# Side-chain swaps in a minibinder against a DUF6273 protein

The starting design is a 63-residue minibinder that rests a helix and two strands against a largely loop-built surface of its target, a DUF6273 domain-containing protein from Bacteroidota. All structures here are predicted, and every binding outcome is computed from them rather than measured.

Target sequence: MAKDDIISFGNYRWRMLDIKEGKALVITEDIIALRWYNNAFVEISWAECELRNYLNHEFYNSFNQVEKARIITVINSNPDNPWFKTKGGIDTMDSIFLLSIEEVCRYFGDSKENMLTKGKQKWLIDDENNRERQAKFGSEYHWWRLRSPGYYGRTSASVNANGNVYVRGNGVFGKPKDSGGIRPALWLKLED

Starting design: MFEGYDVTITDEEGNILPVDELSKEDREEVRHIIFNMKHNGKSSVTQMVSLQGNKTYTVEVKK

A model of the two together, with the target as the first chain:
């Protein structure tokens, strides 16, 4: 198995982002749902948001017991927004999570320098790796959420439909039509 | 002010905030919403934002 391989696990197709000692980081190939980051428009971080609760309870429990045994619970750091310094919050124990800005920049091509030095666009990363970061909801490219905070505490970062990383971010909650795409990620135990 | 777009801004009580009363900073927030709507290939968006001293508004943009 190698980076960028597509595997079936549970009811989804997953892209391999990283392979380590007996485990792999995977993300759904497609956007699997549209959901709010939180259930109210308030200052909130990954640790406390409703979307994290959903992913680690209702979504996690949609897997059977054999599948759950392969999902590895990890401690995620939640770094501050690299440009706006909005607090990312405390470390979290996650079975299922969203990627951070740092992780999307690491695993979809290498955009680390553009992340560290702010690109030509003062609120987003727009580079040659856009295509790799694009994802579909149904037949169309759609934007999808990251766990990282946006420019202030009522926003979270995202990847736009054209694949740029919207570091400034979208509201954590809103009225109809402002829900965002969900691409769950997890560490999967590999078999020998 | 937002040439080519219909922008409606309402507070949590449903009162209209006229676009010609927006501060410079609040106009920039609306421009960011429009810019990102275009980068997502959308012709409309509805978004909650904090404007002027952390007051919550709903911004609706239609092309």
């Amino acid at each position: 198995m190698a980076k960028d391989d597509i595997i079936s696990f549970g009811n989804y197709r997953w892209r391999m982002l990283d392979i380590k000692e007996g485990k792999a980081l995977v993300i759904t190939e497609d956007i699997i749902a549209l959901r709010w980051y939180n259930n109210a428009f308030v200052e909130i971080s990954w640790a406390e948001c409703e979307l994290r609760n959903y992913l680690n309870h209702e979504f996690y429990n949609s897997f059977n017991q054999v599948e759950k045994a392969r999902i590895i619970t990890v401690i995620n750091s939640n770094p501050d927004n690299p440009w706006f310094k909005t607090k990312g919050g405390i470390d979290t124990m996650d079975s299922i999570f969203l990627l951070s800005i740092e992780e999307v920049c690491r695993y979809f091509g290498d955009s680390k320098e553009n992340m560290l030095t702010k690109g030509k666009q003062k609120w987003l990363i727009d580079d040659e790796n856009n295509r790799e970061r694009q994802a579909k909801f149904g037949s169309e490219y759609h934007w999808w959420r990251l766990r990282s905070p946006g420019y202030y505490g009522r926003t979270s970062a995202s990847v736009n439909a054209n694949g740029n990383v919207y570091v400034r971010g979208n509201g954590v909650f809103g009225k109809p039509k402002d829900s965002g795409g969900i691409r769950p990620a997890l560490w999967l135990k590999l078999e020998d | 002010m937002f040439e080519g777009y219909d922008v409606t801004i309402t507070d949590e009580e449903g009162n209209i905030l006229p676009v010609d009363e927006l501060s410079k900073e609040d106009r920039e927030e609306v421009r960011h919403i429009i810019f990102n709507m275009k980068h997502n290939g959308k012709s409309s968006v509805t978004q909650m934002v904090s404007l002027q001293g952390n007051k919550t508004y709903t911004v609706e943009v239609k092309k």

On the binder's helix, Glu29 hydrogen-bonds to target Tyr151 and forms a salt bridge with target Arg168. Binder His32 lies against target Trp123 and Arg168, and binder Phe35 against target Trp123 and Leu124. Further along, binder Asn36, His39 and Asn40 make hydrogen bonds with the target stretch from Asn160 to Asn164.

On the binder's second strand, Met48 nestles among target Phe41, Phe173 and Gly174, while binder Ser50 hydrogen-bonds to target Tyr152. On its third strand, Thr56 touches target Phe41 and hydrogen-bonds to target Arg154.

Each design is made from, and compared with, the best one so far, called the parent sequence.

## H32E+F35W

Q: What happens when H32E+F35W puts an acid and a larger ring on the binder's helix?

A: The design scores below the parent sequence. Binder His32 and Phe35 both touch target Trp123, but the variant cannot be placed reliably, so its contacts are unknown. Either swap could be responsible.

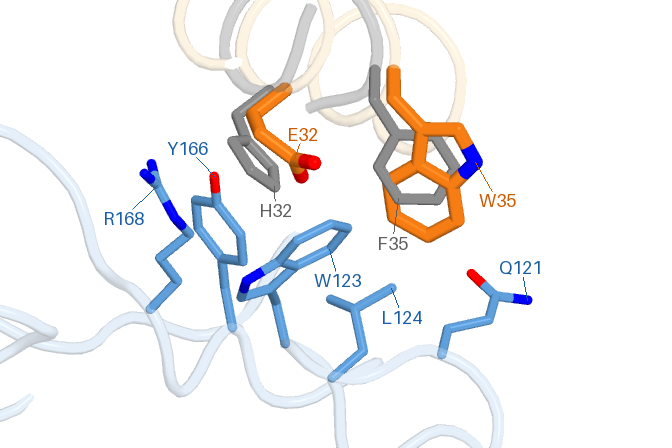
H32E+F35W, with old side chains in gray, new ones in orange and target residues, including Trp123, Leu124 and Arg168, in blue. These views use one predicted model apiece and draw its polar contacts as dashes; the text follows the consensus of the predictions, so the two can differ.

## F35Y

Q: How does adding a hydroxyl to the helix's phenylalanine, through F35Y, affect the design?

A: Predicted binding is reduced. Binder Phe35 lies against target Trp123 and Leu124, whereas the tyrosine design has no dependable docking position. A longer aromatic side chain may be awkward to fit here.

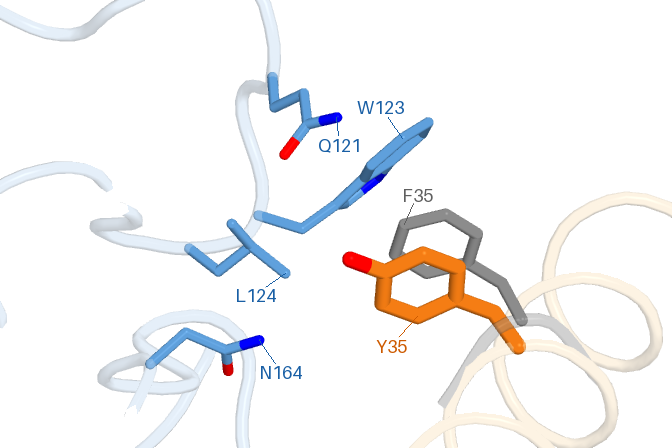
F35Y beside target Gln121, Trp123, Leu124 and Asn164.

## K38P

Q: What does K38P, a proline late in the helix, do?

A: It underperforms in silico. Binder Lys38 has no lasting contact with the target, yet the variant's placement is uncertain. Proline lacks the backbone NH that a helix uses for hydrogen bonding, so it probably disturbs the turn carrying binder His39 and Asn40.

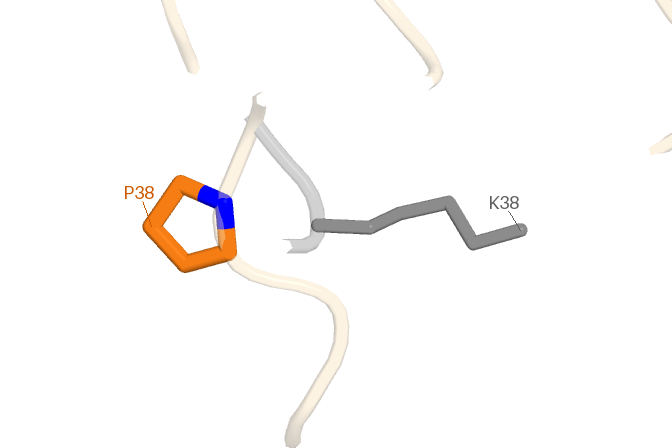
K38P laid onto the parent sequence's pose, with no target residue near enough to draw.

## F35L

Q: How does F35L, trading the helix's phenyl ring for a branched aliphatic group, fare?

A: This design is predicted to bind better and becomes the parent sequence. Binder Leu35 keeps the contact with target Trp123 and gives up the one with target Leu124. Together with the tyrosine result, this suggests that an aromatic ring suits the spot poorly, even though it touches more of the target.

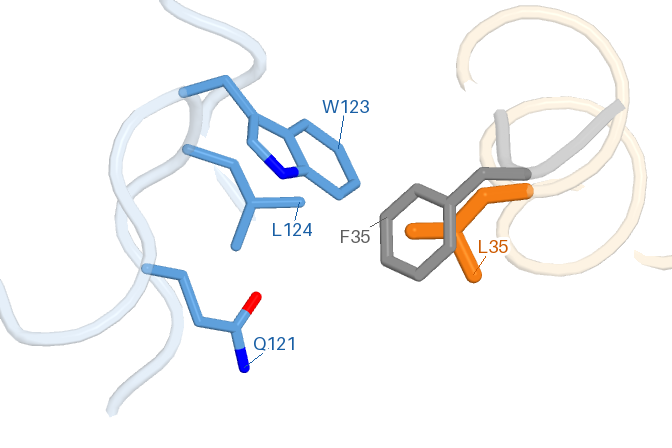
F35L with target Gln121, Trp123 and Leu124.

## N40W

Q: What follows when N40W replaces a small amide on the helix with tryptophan?

A: The design scores far below the parent sequence. Binder Asn40 fits against target Trp143, Asn160 and Ala161, hydrogen-bonding to that asparagine and to the alanine's backbone. No trustworthy bound arrangement emerges with tryptophan, which probably overfills the space and cannot reproduce the amide's bonds.

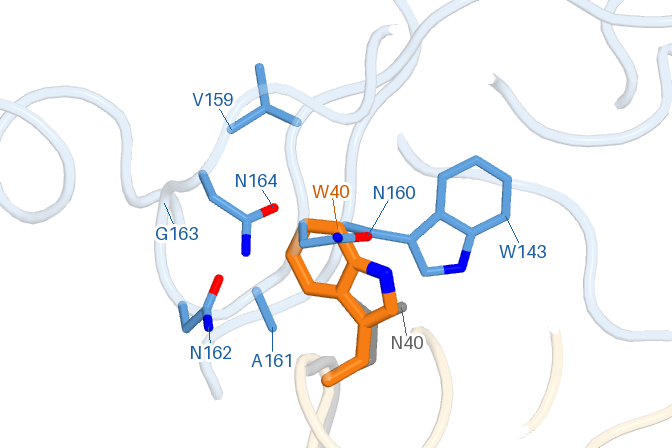
N40W overlaid on the parent sequence's pose, near target Trp143, Asn160 and Ala161.

## E29R+L35M

Q: What is the effect of E29R+L35M, a charge reversal and a methionine on the helix?

A: Predicted binding is sharply reduced. Binder Glu29 bonds with target Tyr151 and Arg168, and binder Leu35 touches target Trp123, while the new residues' contacts are unresolved. Repulsion between binder Arg29 and target Arg168 is a plausible cause, though the two swaps cannot be separated.

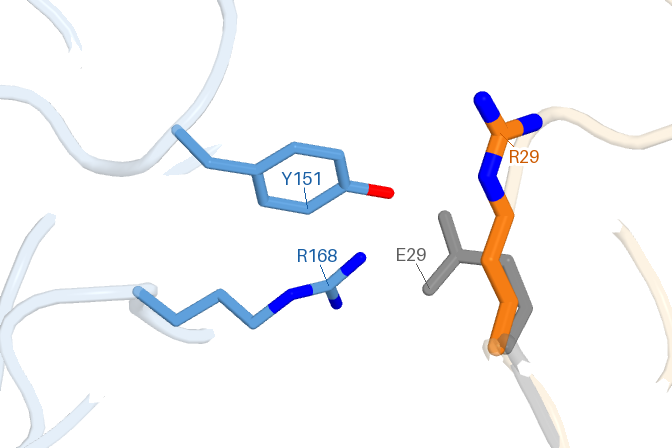
E29R laid onto the parent sequence's pose beside target Tyr151 and Arg168.

## L35E

Q: How does the design respond when L35E turns the helix's leucine into an acid?

A: It outperforms the parent sequence in silico and takes its place. Binder Leu35 touches target Trp123, but Glu35 has no consistent partner, and binder His39 now settles against target Leu124. The helix may sit more comfortably this way, although the contacts do not establish why. Hydrophobic contact from position 35 appears dispensable.

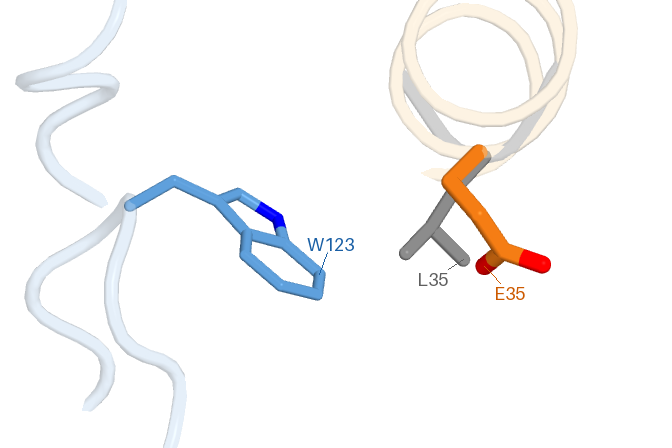
L35E next to target Trp123.

## E13K

Q: What does reversing a charge in a binder loop, with E13K, do?

A: Predicted binding is essentially unchanged, and the swap is not kept. Neither Glu13 nor Lys13 of the binder holds a contact with the target, so this charge is probably too remote to matter.

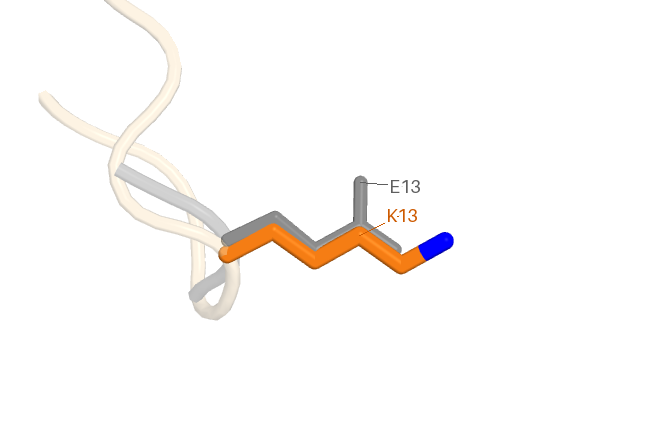
E13K, with no target residue close enough to show.

## V49L

Q: How does V49L, which adds one carbon to a side chain on the second strand, compare?

A: The design is a much poorer predicted binder. Binder Val49 and Leu49 both merely graze target Phe41 and Tyr152, but the binder shifts its position on the target. The longer side chain may alter how the strand sits, since its own contacts do not explain the loss.

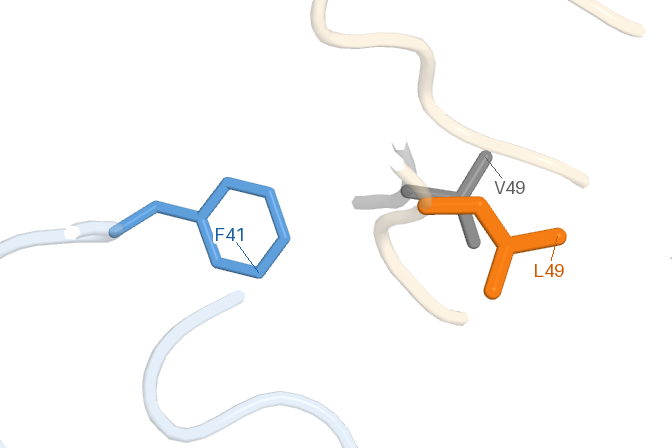
V49L near target Phe41.

## S50L+T56I

Q: What comes of S50L+T56I, which makes two hydroxyl-bearing strand residues hydrophobic?

A: Predicted binding is improved, and both swaps enter the parent sequence. Binder Ser50 hydrogen-bonds to target Tyr152, whereas Leu50 lies against target Phe41, Tyr152 and Arg154. Binder Ile56 keeps threonine's contact with target Phe41 but loses its hydrogen bond to target Arg154. Covering the aromatic patch seems worth more than those polar bonds, though this design alone cannot divide the credit.

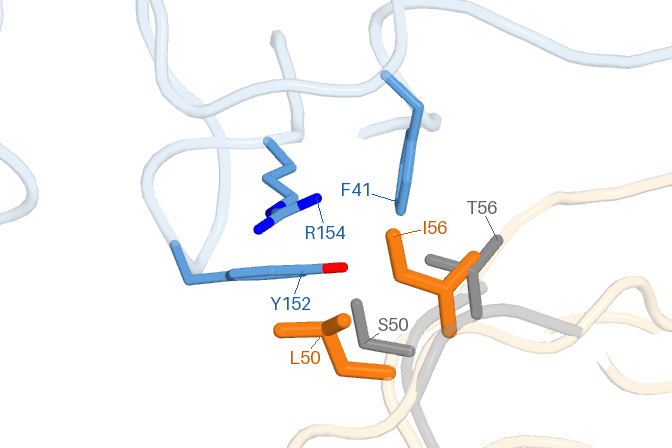
S50L+T56I with target Phe41, Tyr152 and Arg154.

## E29D+Q47M

Q: What happens with E29D+Q47M, a shorter acid on the helix and a methionine on the second strand?

A: This pair underperforms heavily in silico, and the binder's position becomes unclear. In the parent sequence, binder Glu29 reaches target Tyr151 and Arg168, while binder Gln47 only brushes target Asn170 and Gly171. Aspartate keeps the charge but may fall short of its partners, and the methionine could also contribute.

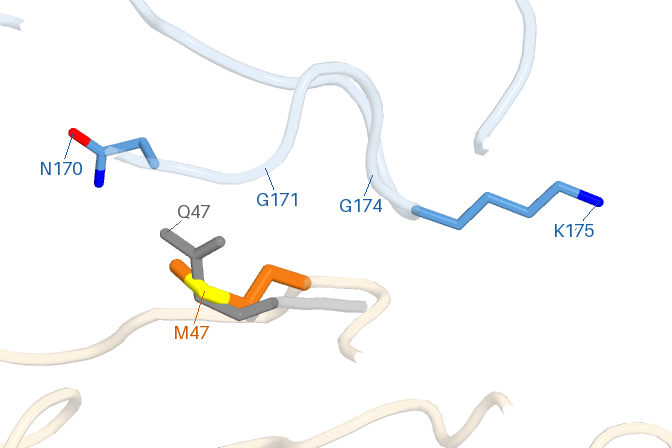
Q47M overlaid on the parent sequence's pose, with target Asn170, Gly171, Gly174 and Lys175.

## E29L+V49I

Q: How does E29L+V49I, with leucine on the helix and isoleucine on the second strand, turn out?

A: It is predicted to bind much worse, with no reliable placement. Leucine cannot make binder Glu29's bonds to target Tyr151 and Arg168. Isoleucine adds bulk where binder Val49 skims target Phe41 and Tyr152, and where leucine is costly, so both swaps are suspects.

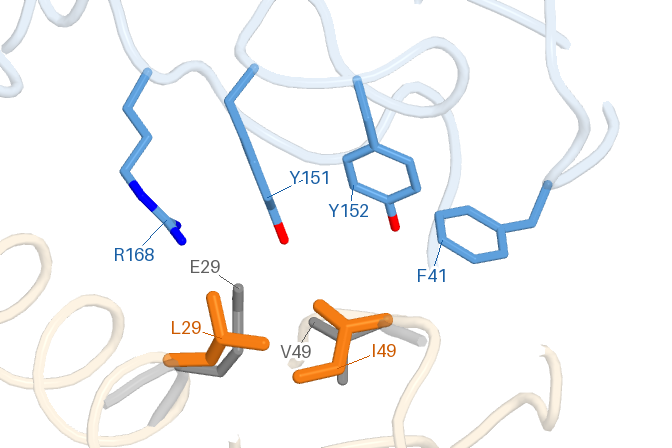
E29L+V49I laid onto the parent sequence's pose, near target Phe41, Tyr151, Tyr152 and Arg168.

## E29I

Q: What does the helix swap E29I do by itself?

A: The design scores far below the parent sequence. Isoleucine offers neither binder Glu29's hydrogen bond to target Tyr151 nor its salt bridge with target Arg168, and the modelled complex is uncertain. This swap isolates position 29 and suggests that its polar bonds anchor the helix, although isoleucine's lower helix propensity may add to the cost.

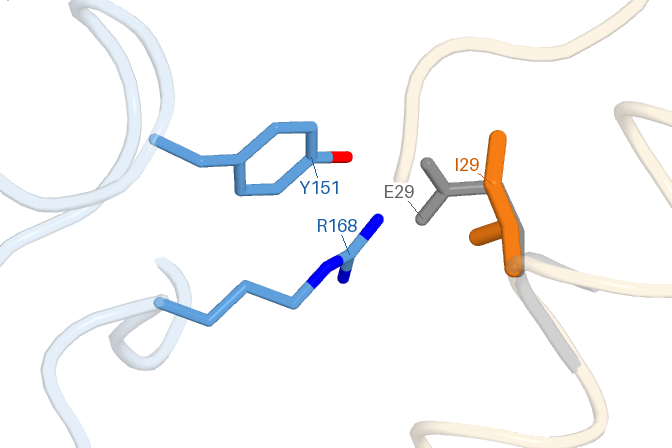
E29I superimposed on the parent sequence's pose, with target Tyr151 and Arg168.

## V49A

Q: What is the result of trimming a second-strand valine with V49A?

A: The design scores about level with the parent sequence, which keeps its valine. Binder Ala49 still grazes target Phe41 but no longer target Tyr152, and binder Thr46 gains hydrogen bonding to target Asp178. Set beside V49L, this suggests that position 49 tolerates losing bulk more readily than gaining it.

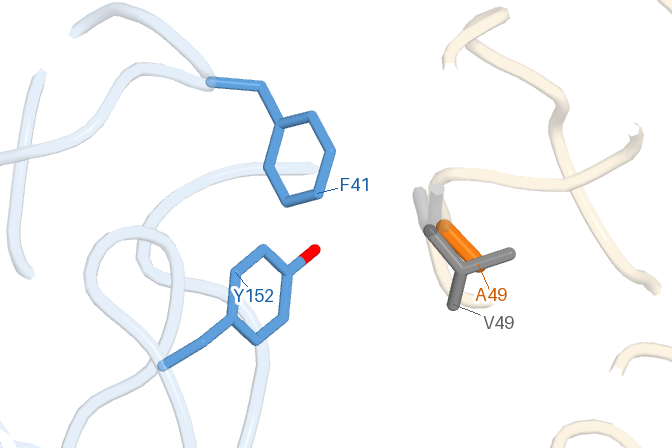
V49A beside target Phe41 and Tyr152.

## Q47M

Q: How does the second-strand swap Q47M fare alone?

A: It gives a poorer predicted binder. Binder Gln47 lightly touches target Asn170 and Gly171, whereas Met47 presses against that asparagine, and the backbone of binder Thr46 gains a hydrogen bond to target Asp178. These added contacts do not explain the decline, though a polar side chain may suit this loop better. The loss is smaller than with E29D+Q47M, implying that aspartate adds its own cost in that pair.

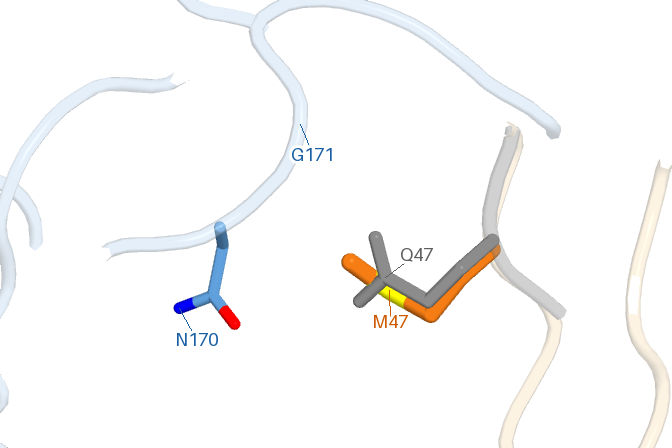
Q47M with target Asn170 and Gly171.

## I56T

Q: What happens when I56T restores the third strand's original threonine?

A: Predicted binding stays about the same, and the parent sequence retains Ile56. Both binder residues touch target Phe41, and threonine's earlier hydrogen bond to target Arg154 does not return. Because this design still carries Leu50, it points to S50L as the main source of the gain from S50L+T56I.

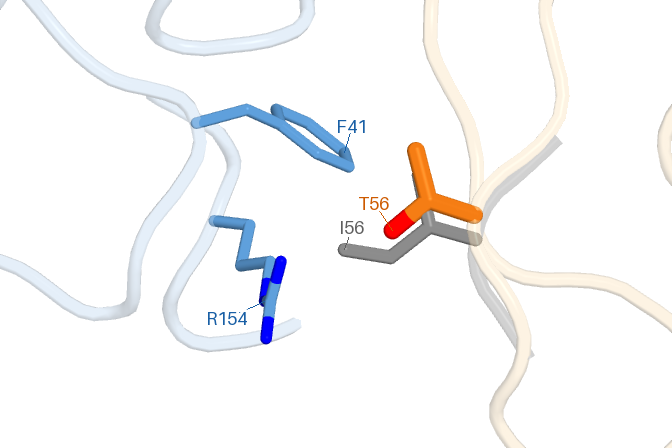
I56T near target Phe41 and Arg154.

## I56L

Q: What does I56L, which moves the branch point of that third-strand side chain, change?

A: The design underperforms in silico. Binder Leu56 touches target Phe41 just as Ile56 does, so the contacts offer no explanation. Isoleucine and threonine both branch at the beta carbon, a shape that favors strands, and leucine may support this strand less well.

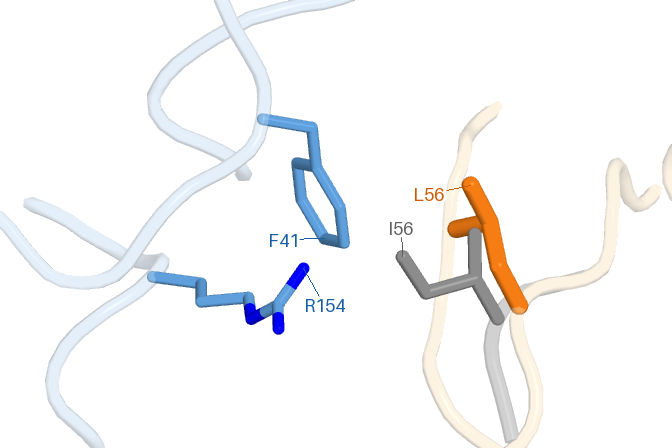
I56L alongside target Phe41 and Arg154.

## E29M+L50Y

Q: How does E29M+L50Y, with methionine on the helix and tyrosine on the second strand, compare?

A: Predicted binding is greatly reduced, and the new contacts cannot be assigned. Methionine lacks the carboxylate that binder Glu29 presents to target Tyr151 and Arg168. Tyrosine may crowd the space that binder Leu50 fills among target Phe41, Tyr152 and Arg154, but losing glutamate could account for the result alone.

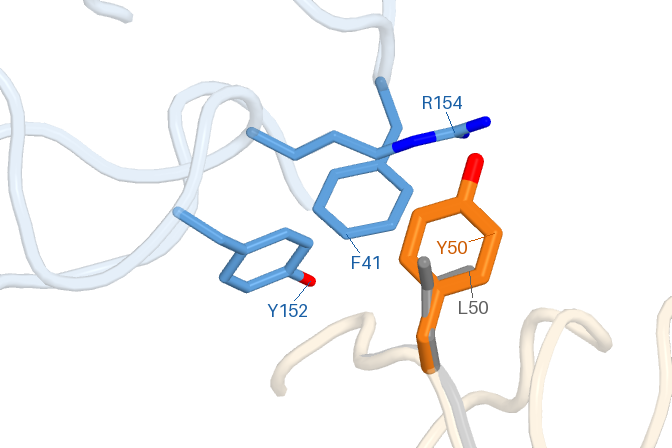
L50Y laid onto the parent sequence's pose, with target Phe41, Tyr152 and Arg154.

## F35E+S50L+T56I

The best design overall carries F35E+S50L+T56I, with position 35 reached by way of leucine. It is predicted to bind far better than the starting design, and its interface is modelled with confidence.

Final design: MFEGYDVTITDEEGNILPVDELSKEDREEVRHIIENMKHNGKSSVTQMVLLQGNKIYTVEVKK

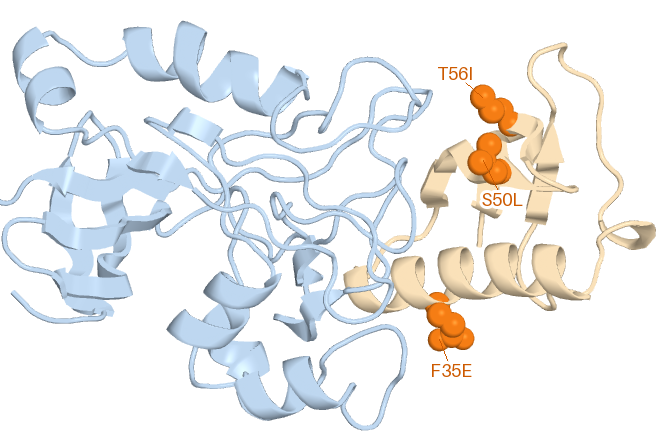
The whole final complex, with the target in pale blue, the binder in pale orange and the side chains changed by F35E+S50L+T56I as orange spheres.

## What this target wants from a binder

Along the binder's helix, the predictions favor closely matched polar groups. Glutamate at position 29 has the charge and reach for target Tyr151 and Arg168, and every design that replaces it, alone or in a pair, scores far lower. Binder Asn40 supplies a compact amide for target Asn160 and the backbone of target Ala161. At binder position 35, glutamate is favored over leucine, and leucine over phenylalanine, despite the dwindling direct contact.

On the strands, the predictions favor hydrophobic cover around target Phe41, especially binder Leu50, which also meets target Tyr152 and Arg154. Binder position 56 does about equally well with beta-branched isoleucine or threonine, position 49 with valine or alanine, and position 47 does better with glutamine than methionine.

The rest of the modelled interface pairs binder His32 with target Trp123 and Arg168, binder Asn36 with target Asn160 and Tyr166, and binder His39 with target Leu124, Asn160 and Asn162. Binder Thr46 meets target Pro176, and binder Met48 meets target Phe41, Phe173 and Gly174. None of these is swapped alone, so the case for keeping them rests mainly on their contacts.

In the binder, the predictions argue against losing Glu29, an aromatic ring at 35, proline at 38, tryptophan at 40 and leucine at 49 or 56. They favor keeping the helix's polar anchors while fitting an aliphatic side chain against the target's aromatic patch.